# Reshaping an antibody's interface with a Lar family protein

We began with an antibody Fv resting against the beta strands of its target, a Lar family restriction alleviation protein from Enterobacteriaceae. Every structure and binding outcome here was predicted by computer, and none was measured in a laboratory.

The starting design: VH: EVQLVESGGGLMRPGGSLKLSCAASGFTFSKYDMSWVRQTPEKRLEWVAYISDRGTDTYYADTEKGRFTISRDNAKNTLYLQLSSLKIEDTAMYYCVRHGLSPGQPMYWGQGTSVTVSS VL: DIKMTQSPSSMYASLGERVTFTCKASQDIEDYLSWFQQRPGKSPKTLIYRADELADGVPSRFSGSGSGQDYSLTISSLEYEDMGVYFCLQNIFFPWTFGGGTKLELK

The target: MKQSELPKCPTCGQTVEYFAKEGRWSGVAEIRCFGHHRIGSHFAAGDKHGVRERLIREWHEMTENVNREKNS

Predicted structure:
């Protein structure tokens, strides 16, 4: 999945961004909005692609659940 | 409110073993990554270990490699640190630390439990 | 490993003074920098995260600044309750590393 396809934050409505930085042994990754809603993790060096896919999936799942609860 | 209460510290001889616990309340424990951080008698802070929310990923400081094991029981809202092959240098106050939902969010600190290793 | 250097190691200041602490990283840490306060006999408390974001319940006289390798914590007007030791931490890469701390004492 591509970053440009990330849903807006379901709480604050802001556009979100994906950030990641990988060092020698580990890295950090986040999906965050300007309203300070964030998910993310640390990851082992070499896992940057896998963590990106996981966080994008988790963001989609979270936004789907929030929207479903609003429509109930 | 977020509460983290460590226990299981004590006075130990070099070469001994000890298991620290951290009881968590006031938040959904299984959603948060956790760490142990210790403070030496010289008041230096040292990160010891990190465990992911599901317990599937763990990371350790180099000086503790192979001697310490971080674990968690999400059903009991408890974080653990197994200390083995204790050295005098392991004397410290051990803190349970809750991370945010991402690396860019604040840490919350427990009250600490004291470990003293002396011959 | 990323080395975190705090200066000064100790500091004396009067009530109402503006006080600034510094923390230097041995490489770029992309603002993954936190500040903690430890009052005598207490556990550390988070003041600032992500270099400049104030943690909930922390008075607005505290502020963080800096980027790259150079970071600062400022108390705009010192109060008696601000006495203690201040630590910085980088959490961009394992192993996470703390600065050596700066002790703040009343003059």
């Amino acid at each position: 999945m591509k970053q440009s396809e990330l849903p807006k934050c379901p709480t604050c409505g802001q556009t979100v961004e994906y950030f990641a930085k990988e060092g020698r042994w580990s890295g950090v990754a986040e999906i965050r909005c300007f309203g300070h809603h964030r998910i993310g993790s640390h990851f082992a060096a070499g896992d940057k692609h896998g963590v990106r896919e996981r966080l994008i999936r988790e963001w989609h799942e979270m936004t789907e659940n929030v929207n479903r609860e609003k429509n109930s | 409110e977020v509460q983290l209460v460590e226990s299981g510290g004590g006075l130990m001889r070099p070469g001994g073993s000890l298991k620290l616990s951290c009881a968590a309340s006031g938040f959904t424990f299984s959603k948060y990554d956790m760490s142990w951080v210790r403070q030496t008698p010289e008041k230096r802070l040292e990160w010891v270990a990190y465990i992911s929310d599901r317990g599937t990923d763990t990371y350790y400081a180099d000086t503790e490699k192979g001697r310490f094991t971080i674990s968690r029981d999400n059903a009991k809202n408890t974080l653990y640190l197994q200390l083995s092959s204790l050295k005098i240098e392991d004397t410290a106050m051990y803190y349970c630390v809750r991370h945010g939902l991402s690396p860019g969010q604040p840490m919350y600190w427990g009250q600490g439990t004291s470990v003293t290793v002396s011959s | 490993d990323i080395k975190m250097t705090q200066s000064p190691s100790s500091m004396y200041a009067s009530l109402g003074e503006r006080v600034t602490f510094t923390c230097k990283a041995s490489q770029d840490i992309e603002d993954y920098l936190s500040w903690f306060q430890q009052r005598p006999g207490k556990s550390p408390k988070t003041l600032i995260y992500r270099a400049d974001e104030l943690a909930d319940g922390v008075p607005s006289r505290f502020s963080g600044s800096g980027s790259g390798q150079d970071y600062s914590l400022t108390i705009s007007s010192l109060e008696y309750e601000d006495m203690g030791v201040y630590f910085c931490l980088q959490n961009i890469f394992f192993p996470w590393t703390f600065g050596g701390g700066t002790k703040l004492e009343l003059k």

Numbering ran sequentially along each chain, with no antibody scheme. I'll mark the binder's residues as heavy or light.

At the centre lay CDR-H3, with heavy P103 nestled against target V28, E30, G40, S41 and H42, and heavy S102 hydrogen-bonded to target E30. Light Y32 also bonded to that glutamate. Light F93 covered the turn around target G23, while heavy Y50, light F94 and light W96 gathered around target H42. Salt bridges joined light E30 to target K21 and light E53 to target R38.

## 1. Heavy Q105→E

Should heavy Q105→E be made, the prediction went, recognition of the target would improve. The glutamine had leaned on target R38 and hydrogen-bonded to the backbone of target H36. Glutamate exchanged those contacts for a salt bridge with R38, suggesting that a full negative charge suited this spot better than a neutral amide. This variant became the current lead.

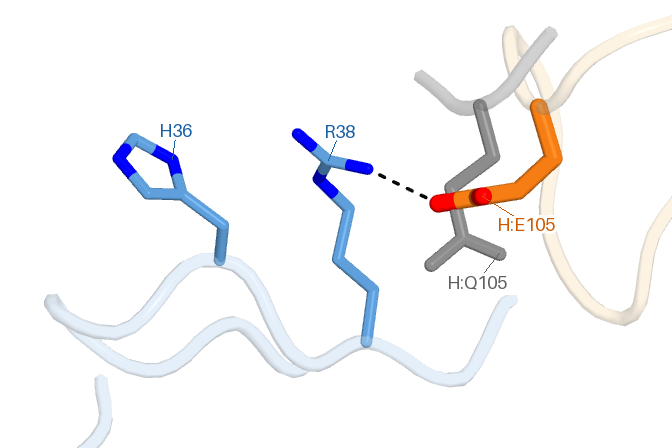
Heavy Q105→E beside target H36 and R38, with the old side chain gray, the new one orange and target residues blue. Here and below, any dashes link polar atoms that lie close in one sampled model; the discussion ignores those that don't recur across predictions.

## 2. Light Y32→N

With light Y32→N introduced, the computed verdict for binding was severe impairment. This CDR-L1 tyrosine had lain against target F19, V28 and E30 while hydrogen-bonding to that glutamate. Asparagine is probably too short and polar to do both jobs, although the variant could not be placed reliably on the target. The tyrosine stayed.

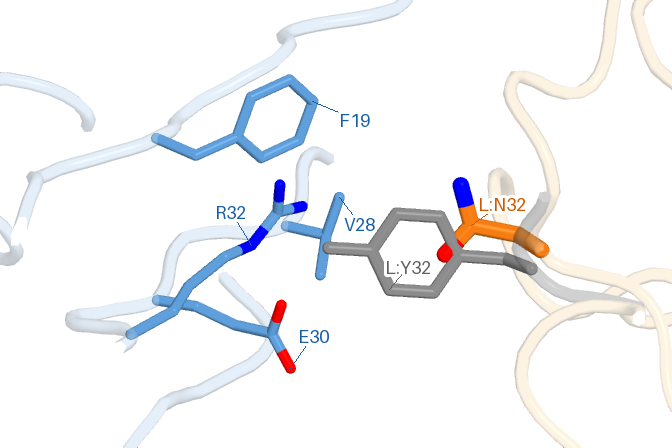
Light Y32→N, overlaid on the earlier pose, with target F19, V28, E30 and R32.

## 3. Heavy L101→M/P103→L and light Y49→R/E53→M

For this binder, heavy L101→M/P103→L with light Y49→R/E53→M hindered predicted binding. Of the proline's broad footprint, leucine kept only target E30. Heavy M101 lost the backbone hydrogen bond to target G40, light M53 could not maintain the salt bridge to target R38, and light R49, in the framework, found no lasting partner. No single substitution could be blamed, and none was kept.

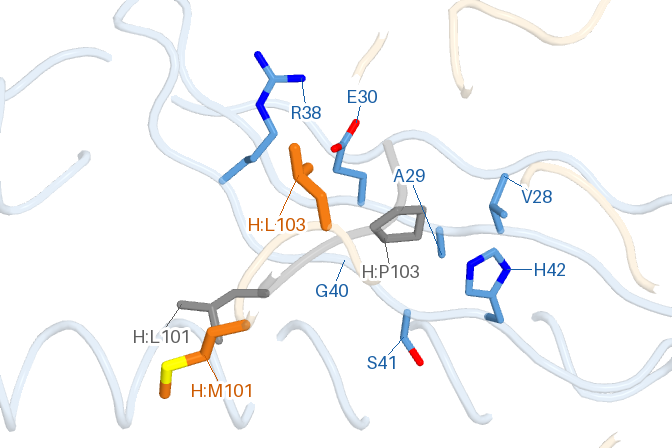
Heavy L101→M/P103→L with target V28, A29, E30, R38, G40, S41 and H42.

## 4. Heavy P103→E

In the modelled complex, the heavy P103→E variant bound far less favorably than the current lead. No dependable pose emerged, so we can only infer why. Proline stiffens a loop, and this one had fitted closely against the target's strands. Glutamate would give up that stiffness and bring a negative charge near target E30. The proline remained.

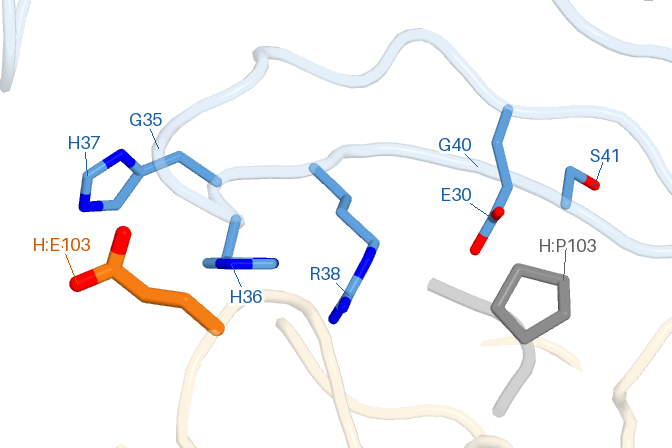
Heavy P103→E, overlaid on the earlier pose, with target E30, G35, H36, H37, R38, G40 and S41.

## 5. Heavy Y59→F

For the heavy Y59→F variant, predicted affinity rose relative to the current lead. Without its hydroxyl, this CDR-H2 ring lost a hydrogen bond to the backbone of target A44 and settled against target F43 and A44. Nonpolar packing apparently served better here, even though heavy L101 lost its backbone bond to target G40 and heavy S102 lost some packing. The substitution was carried forward.

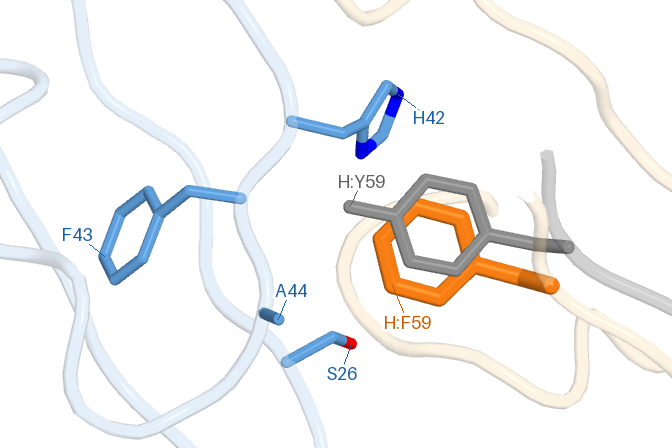
Heavy Y59→F with target S26, H42, F43 and A44.

## 6. Heavy P103→H

The heavy P103→H variant looked, in the prediction, like a worse binder than the current lead. Where proline had pressed against target V28, G40, S41 and H42, histidine only grazed target R38 and I39. Heavy S102 also lost its hydrogen bond to target E30, and heavy E105 its salt bridge. The larger ring seemed to unseat the loop, and it was not retained.

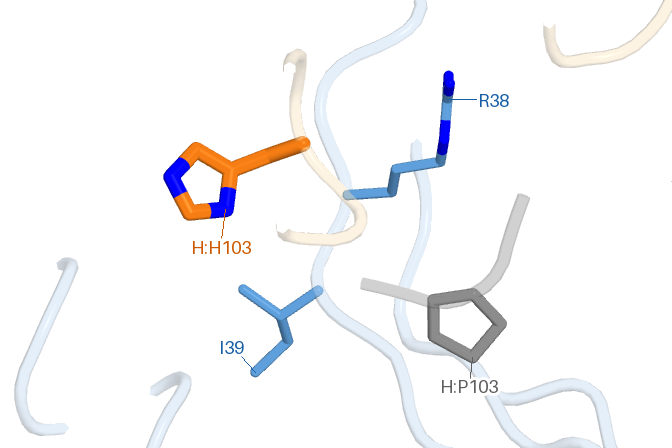
Heavy P103→H, with the old binder overlaid on the new pose, near target R38 and I39.

## 7. Heavy Y32→F/S102→E/M107→A and light I92→A

Were heavy Y32→F/S102→E/M107→A and light I92→A made together, recognition was expected to deteriorate sharply. The variant had no trustworthy placement and was dropped. Heavy Y32 and M107 had made no stable target contact, while light I92 had rested on target V28. Heavy S102 had hydrogen-bonded to target E30, so charge repulsion from a glutamate there was one plausible cause, though never tested alone.

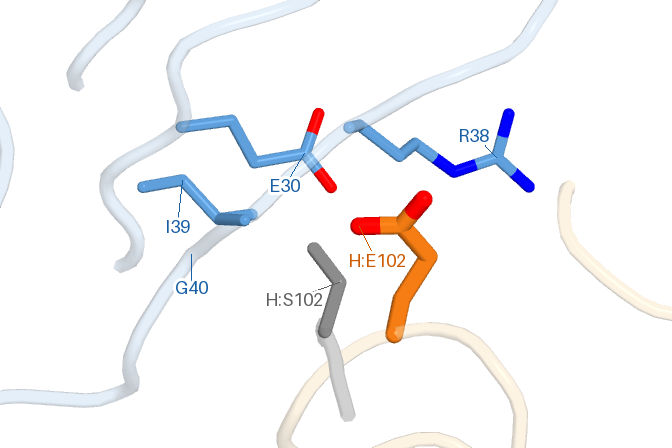
Heavy S102→E, overlaid on the earlier pose, with target E30, R38, I39 and G40.

## 8. Heavy S102→T and light Y32→T/Y49→R/F93→I

When heavy S102→T and light Y32→T/Y49→R/F93→I were introduced, the predicted verdict was a large impairment of binding. The antibody took a different pose, with heavy T102 against target Q14 and light R49 paired with target E17. Light T32 held no steady contact, and light I93 merely brushed target E22 and K48. Losing both aromatic rings may have helped undo the original fit. The current lead stood.

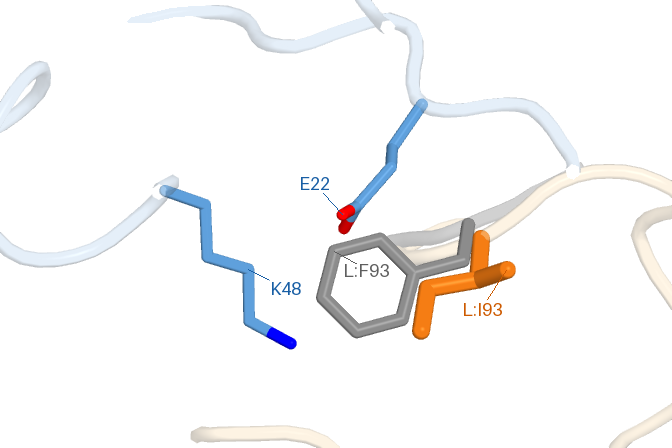
Light F93→I, with the old binder overlaid on the new pose, near target E22 and K48.

## 9. Light F93→L

For this binder, light F93→L hindered modelled binding. The CDR-L3 phenylalanine had spanned target K21, E22, G23 and G27, but leucine reached only the glycines. Light D28 and I92 picked up contacts with target K21, while light E30 lost its salt bridge there and heavy S102 lost its hydrogen bond to target E30. A broad, flat ring seemed to cover this turn better, and phenylalanine stayed.

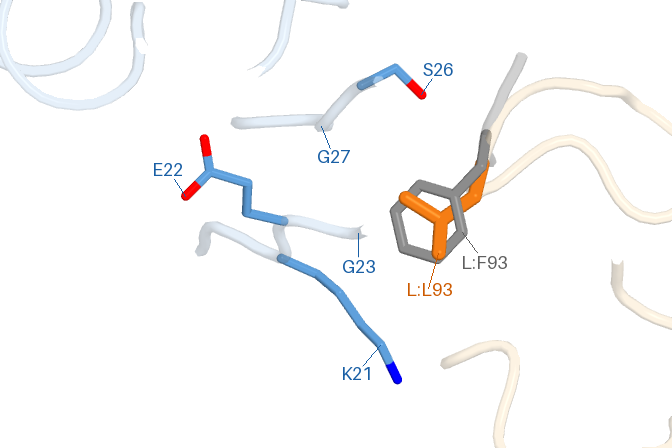
Light F93→L with target K21, E22, G23, S26 and G27.

## 10. Heavy L101→Q

In the computed complex, the heavy L101→Q variant bound about as favorably as the current lead. Leucine and glutamine each only skimmed target G40. The earlier hydrogen bond at this position had come from the backbone, which may explain why side-chain polarity mattered little. Leucine was kept.

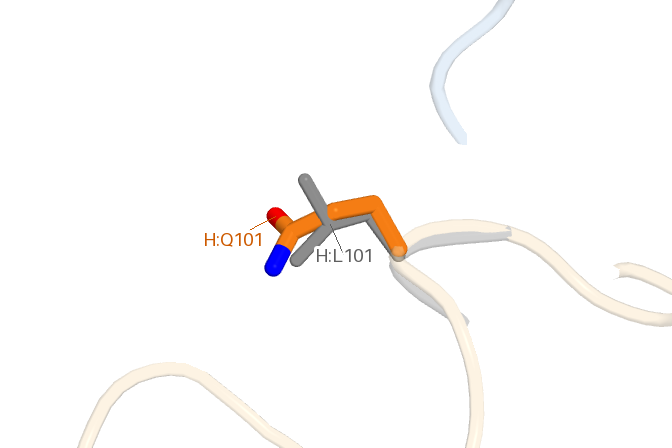
Heavy L101→Q, with no target residue close enough to be drawn.

## 11. Heavy Y50→L and light Y49→F/F93→H/F94→Q

For the variant with heavy Y50→L and light Y49→F/F93→H/F94→Q, predicted affinity fell steeply. Heavy Y50 and light F94 had flanked target H42, light F93 had covered the turn, and light Y49 had scarcely reached target R38. Removing so much hydrophobic ring surface was a likely cause, but without a reliable pose the damage could not be traced. All were discarded.

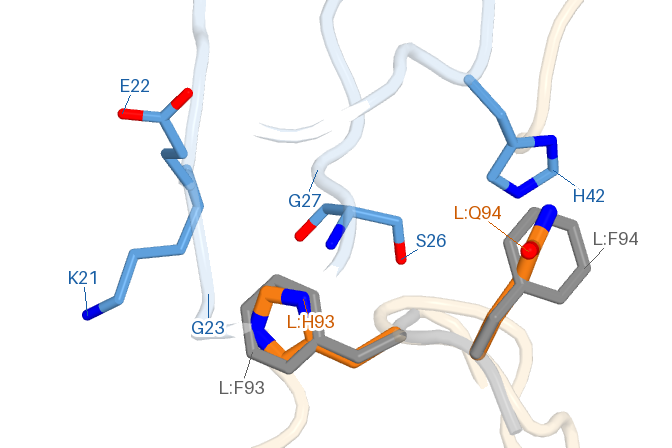
Light F93→H/F94→Q with target K21, E22, G23, S26, G27 and H42.

## 12. Heavy Y50→H/D53→R and light R50→N/W96→F

The variant with heavy Y50→H/D53→R and light R50→N/W96→F looked, by computation, like a better binder than the current lead. Heavy D53 had had no steady partner, whereas arginine reached from CDR-H2 to form a salt bridge with target E58, on a helix, and a hydrogen bond with the backbone of target G40. Light N50 gave up a salt bridge to target E30 but removed a positive charge from beside target R32 and R38. Light F96 still met target H42, while heavy H50 no longer did.

Elsewhere, heavy L101 regained its backbone bond, and heavy E105 and light E53 lost their salt bridges to target R38. The new helix contact and reduced repulsion may both have helped, but neither was isolated. The whole set entered the current lead.

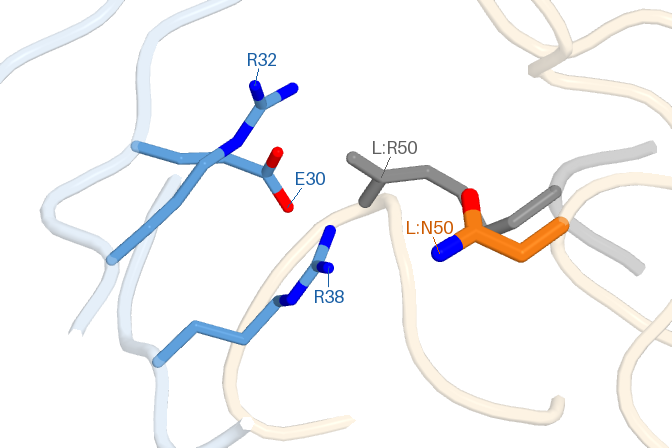
Light R50→N with target E30, R32 and R38.

## 13. Heavy R53→G/L101→A/S102→V and light N50→S

Should heavy R53→G/L101→A/S102→V and light N50→S be made, the prediction said, recognition would deteriorate. Glycine erased the arginine's links to target E58 and G40, and heavy A101 lost the backbone bond to that same G40. Heavy V102 still lay against target R38, I39 and G40 but had no hydroxyl to offer target E30. New hydrogen bonds from light S50 and heavy G104 to target R38 apparently did not compensate, and the set was dropped.

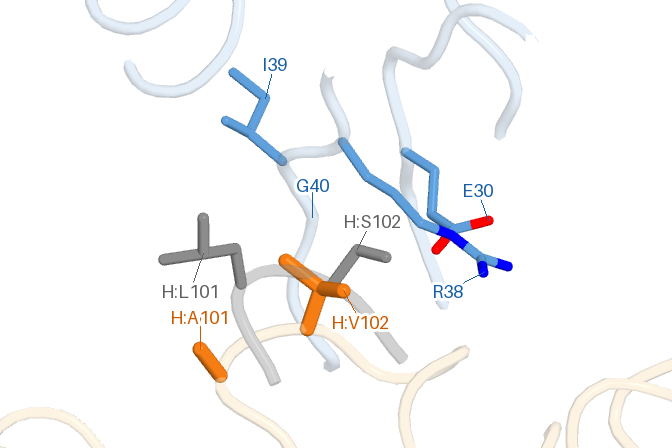
Heavy L101→A/S102→V with target E30, R38, I39 and G40.

## 14. Heavy D57→S

With heavy D57→S introduced, the computed verdict for binding was essentially no change. This CDR-H2 aspartate had sat near the like charge of target D47. Serine removed that pairing and made no lasting contact, so the repulsion had probably been mild. The aspartate stayed.

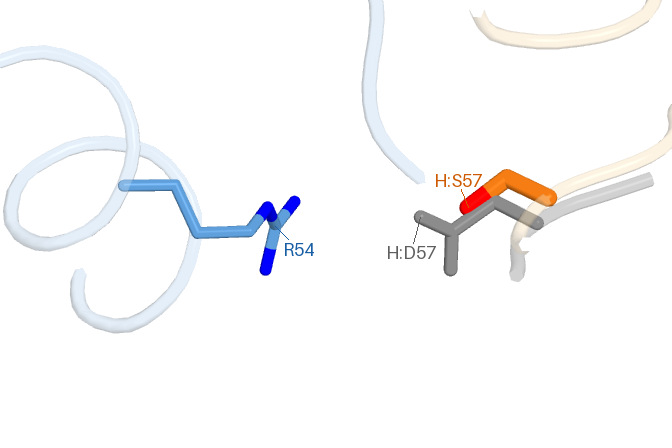
Heavy D57→S with target R54.

## 15. Light F94→V

For this binder, light F94→V was predicted to be roughly binding-neutral. Valine lost touch with target H42, but still rested on target S26 and hydrogen-bonded to it through its own backbone. Such a bond needs no ring, which could explain the tolerance. The current lead was unchanged.

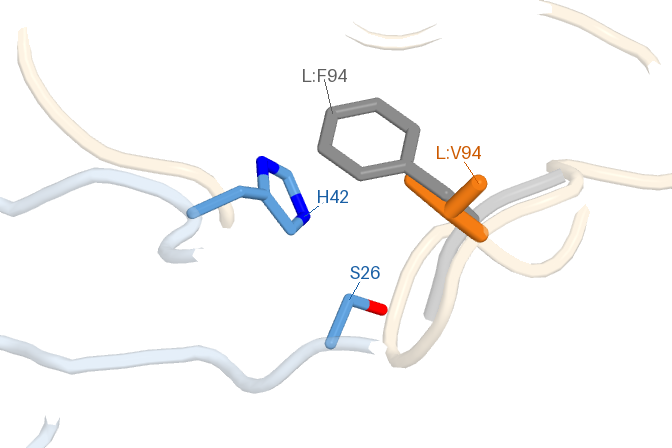
Light F94→V with target S26 and H42.

## 16. Heavy R53→F/F59→L and light I92→V/F96→V

In the modelled complex, the variant with heavy R53→F/F59→L and light I92→V/F96→V bound far less favorably than the current lead. Heavy F53 could not reproduce the polar links to target E58 and G40, heavy L59 let go of target F43 and A44, and light V96 fell short of target H42. Light V92 stayed as marginal as the isoleucine. The losses probably added up, and nothing was carried forward.

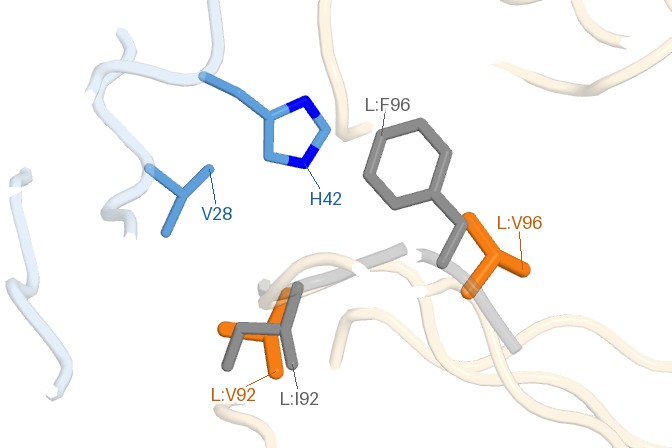
Light I92→V/F96→V with target V28 and H42.

## 17. Light F94→I

For the light F94→I variant, predicted affinity stayed about level with the current lead. Isoleucine kept the packing against target H42 and lost that against target S26, the reverse of valine. Again the backbone hydrogen bond to S26 survived, suggesting that it mattered more than side-chain shape. Phenylalanine remained.

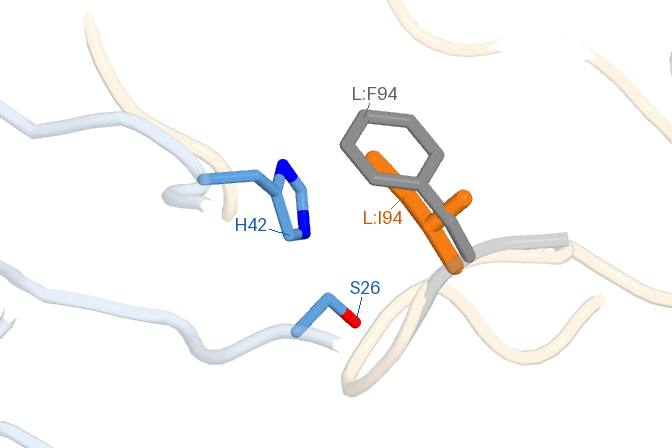
Light F94→I with target S26 and H42.

## 18. Light I92→Y

The light I92→Y variant looked, in the prediction, like neither a better nor a worse binder than the current lead. Isoleucine had only brushed target G27, V28 and H42, whereas tyrosine lay against target K21 and V28. The contacts did not explain why closer packing brought no gain, and the substitution was not kept.

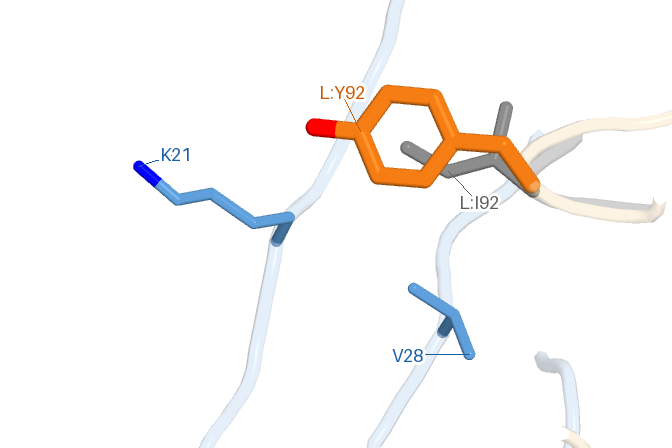
Light I92→Y with target K21 and V28.

## The final design and what the predictions favored

The best design came from trial 12. It carried heavy Y50→H/D53→R/Y59→F/Q105→E and light R50→N/W96→F, had a confidently modelled interface, and was predicted to bind far better than the starting antibody.

The final design: VH: EVQLVESGGGLMRPGGSLKLSCAASGFTFSKYDMSWVRQTPEKRLEWVAHISRRGTDTFYADTEKGRFTISRDNAKNTLYLQLSSLKIEDTAMYYCVRHGLSPGEPMYWGQGTSVTVSS VL: DIKMTQSPSSMYASLGERVTFTCKASQDIEDYLSWFQQRPGKSPKTLIYNADELADGVPSRFSGSGSGQDYSLTISSLEYEDMGVYFCLQNIFFPFTFGGGTKLELK

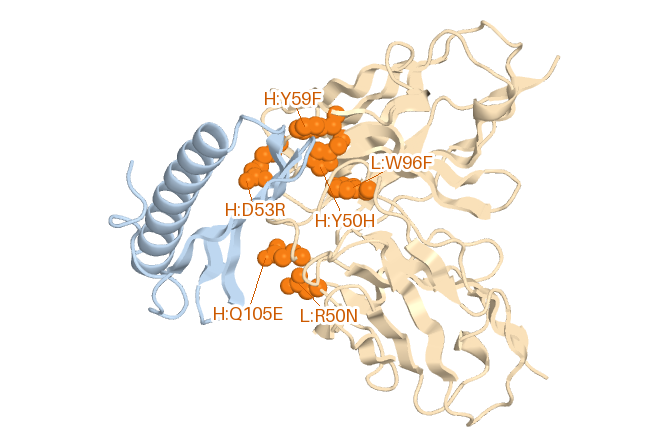
The whole final complex, with the target pale blue, the binder pale orange and the side chains that differ from the start as orange spheres.

So what did this target want? The predictions favored a compact proline at heavy 103 against the strands, with aromatic rings at light 32, over target F19 and V28, and at light 93, across the turn. They preferred phenylalanine to tyrosine at heavy 59, and glutamate to glutamine at heavy 105, although its salt bridge did not persist in the final design.

With less certainty, since these positions changed only in groups, they favored a small hydrogen-bonding serine at heavy 102 for target E30, arginine at heavy 53 for target E58, a ring at light 96 for target H42, and a neutral residue at light 50 beside the target's arginines.

Heavy 57 and 101 and light 92 and 94 tolerated the single substitutions tried. What the predictions discouraged was bulk or charge at heavy 103, and smaller side chains in place of the rings at light 32 and 93.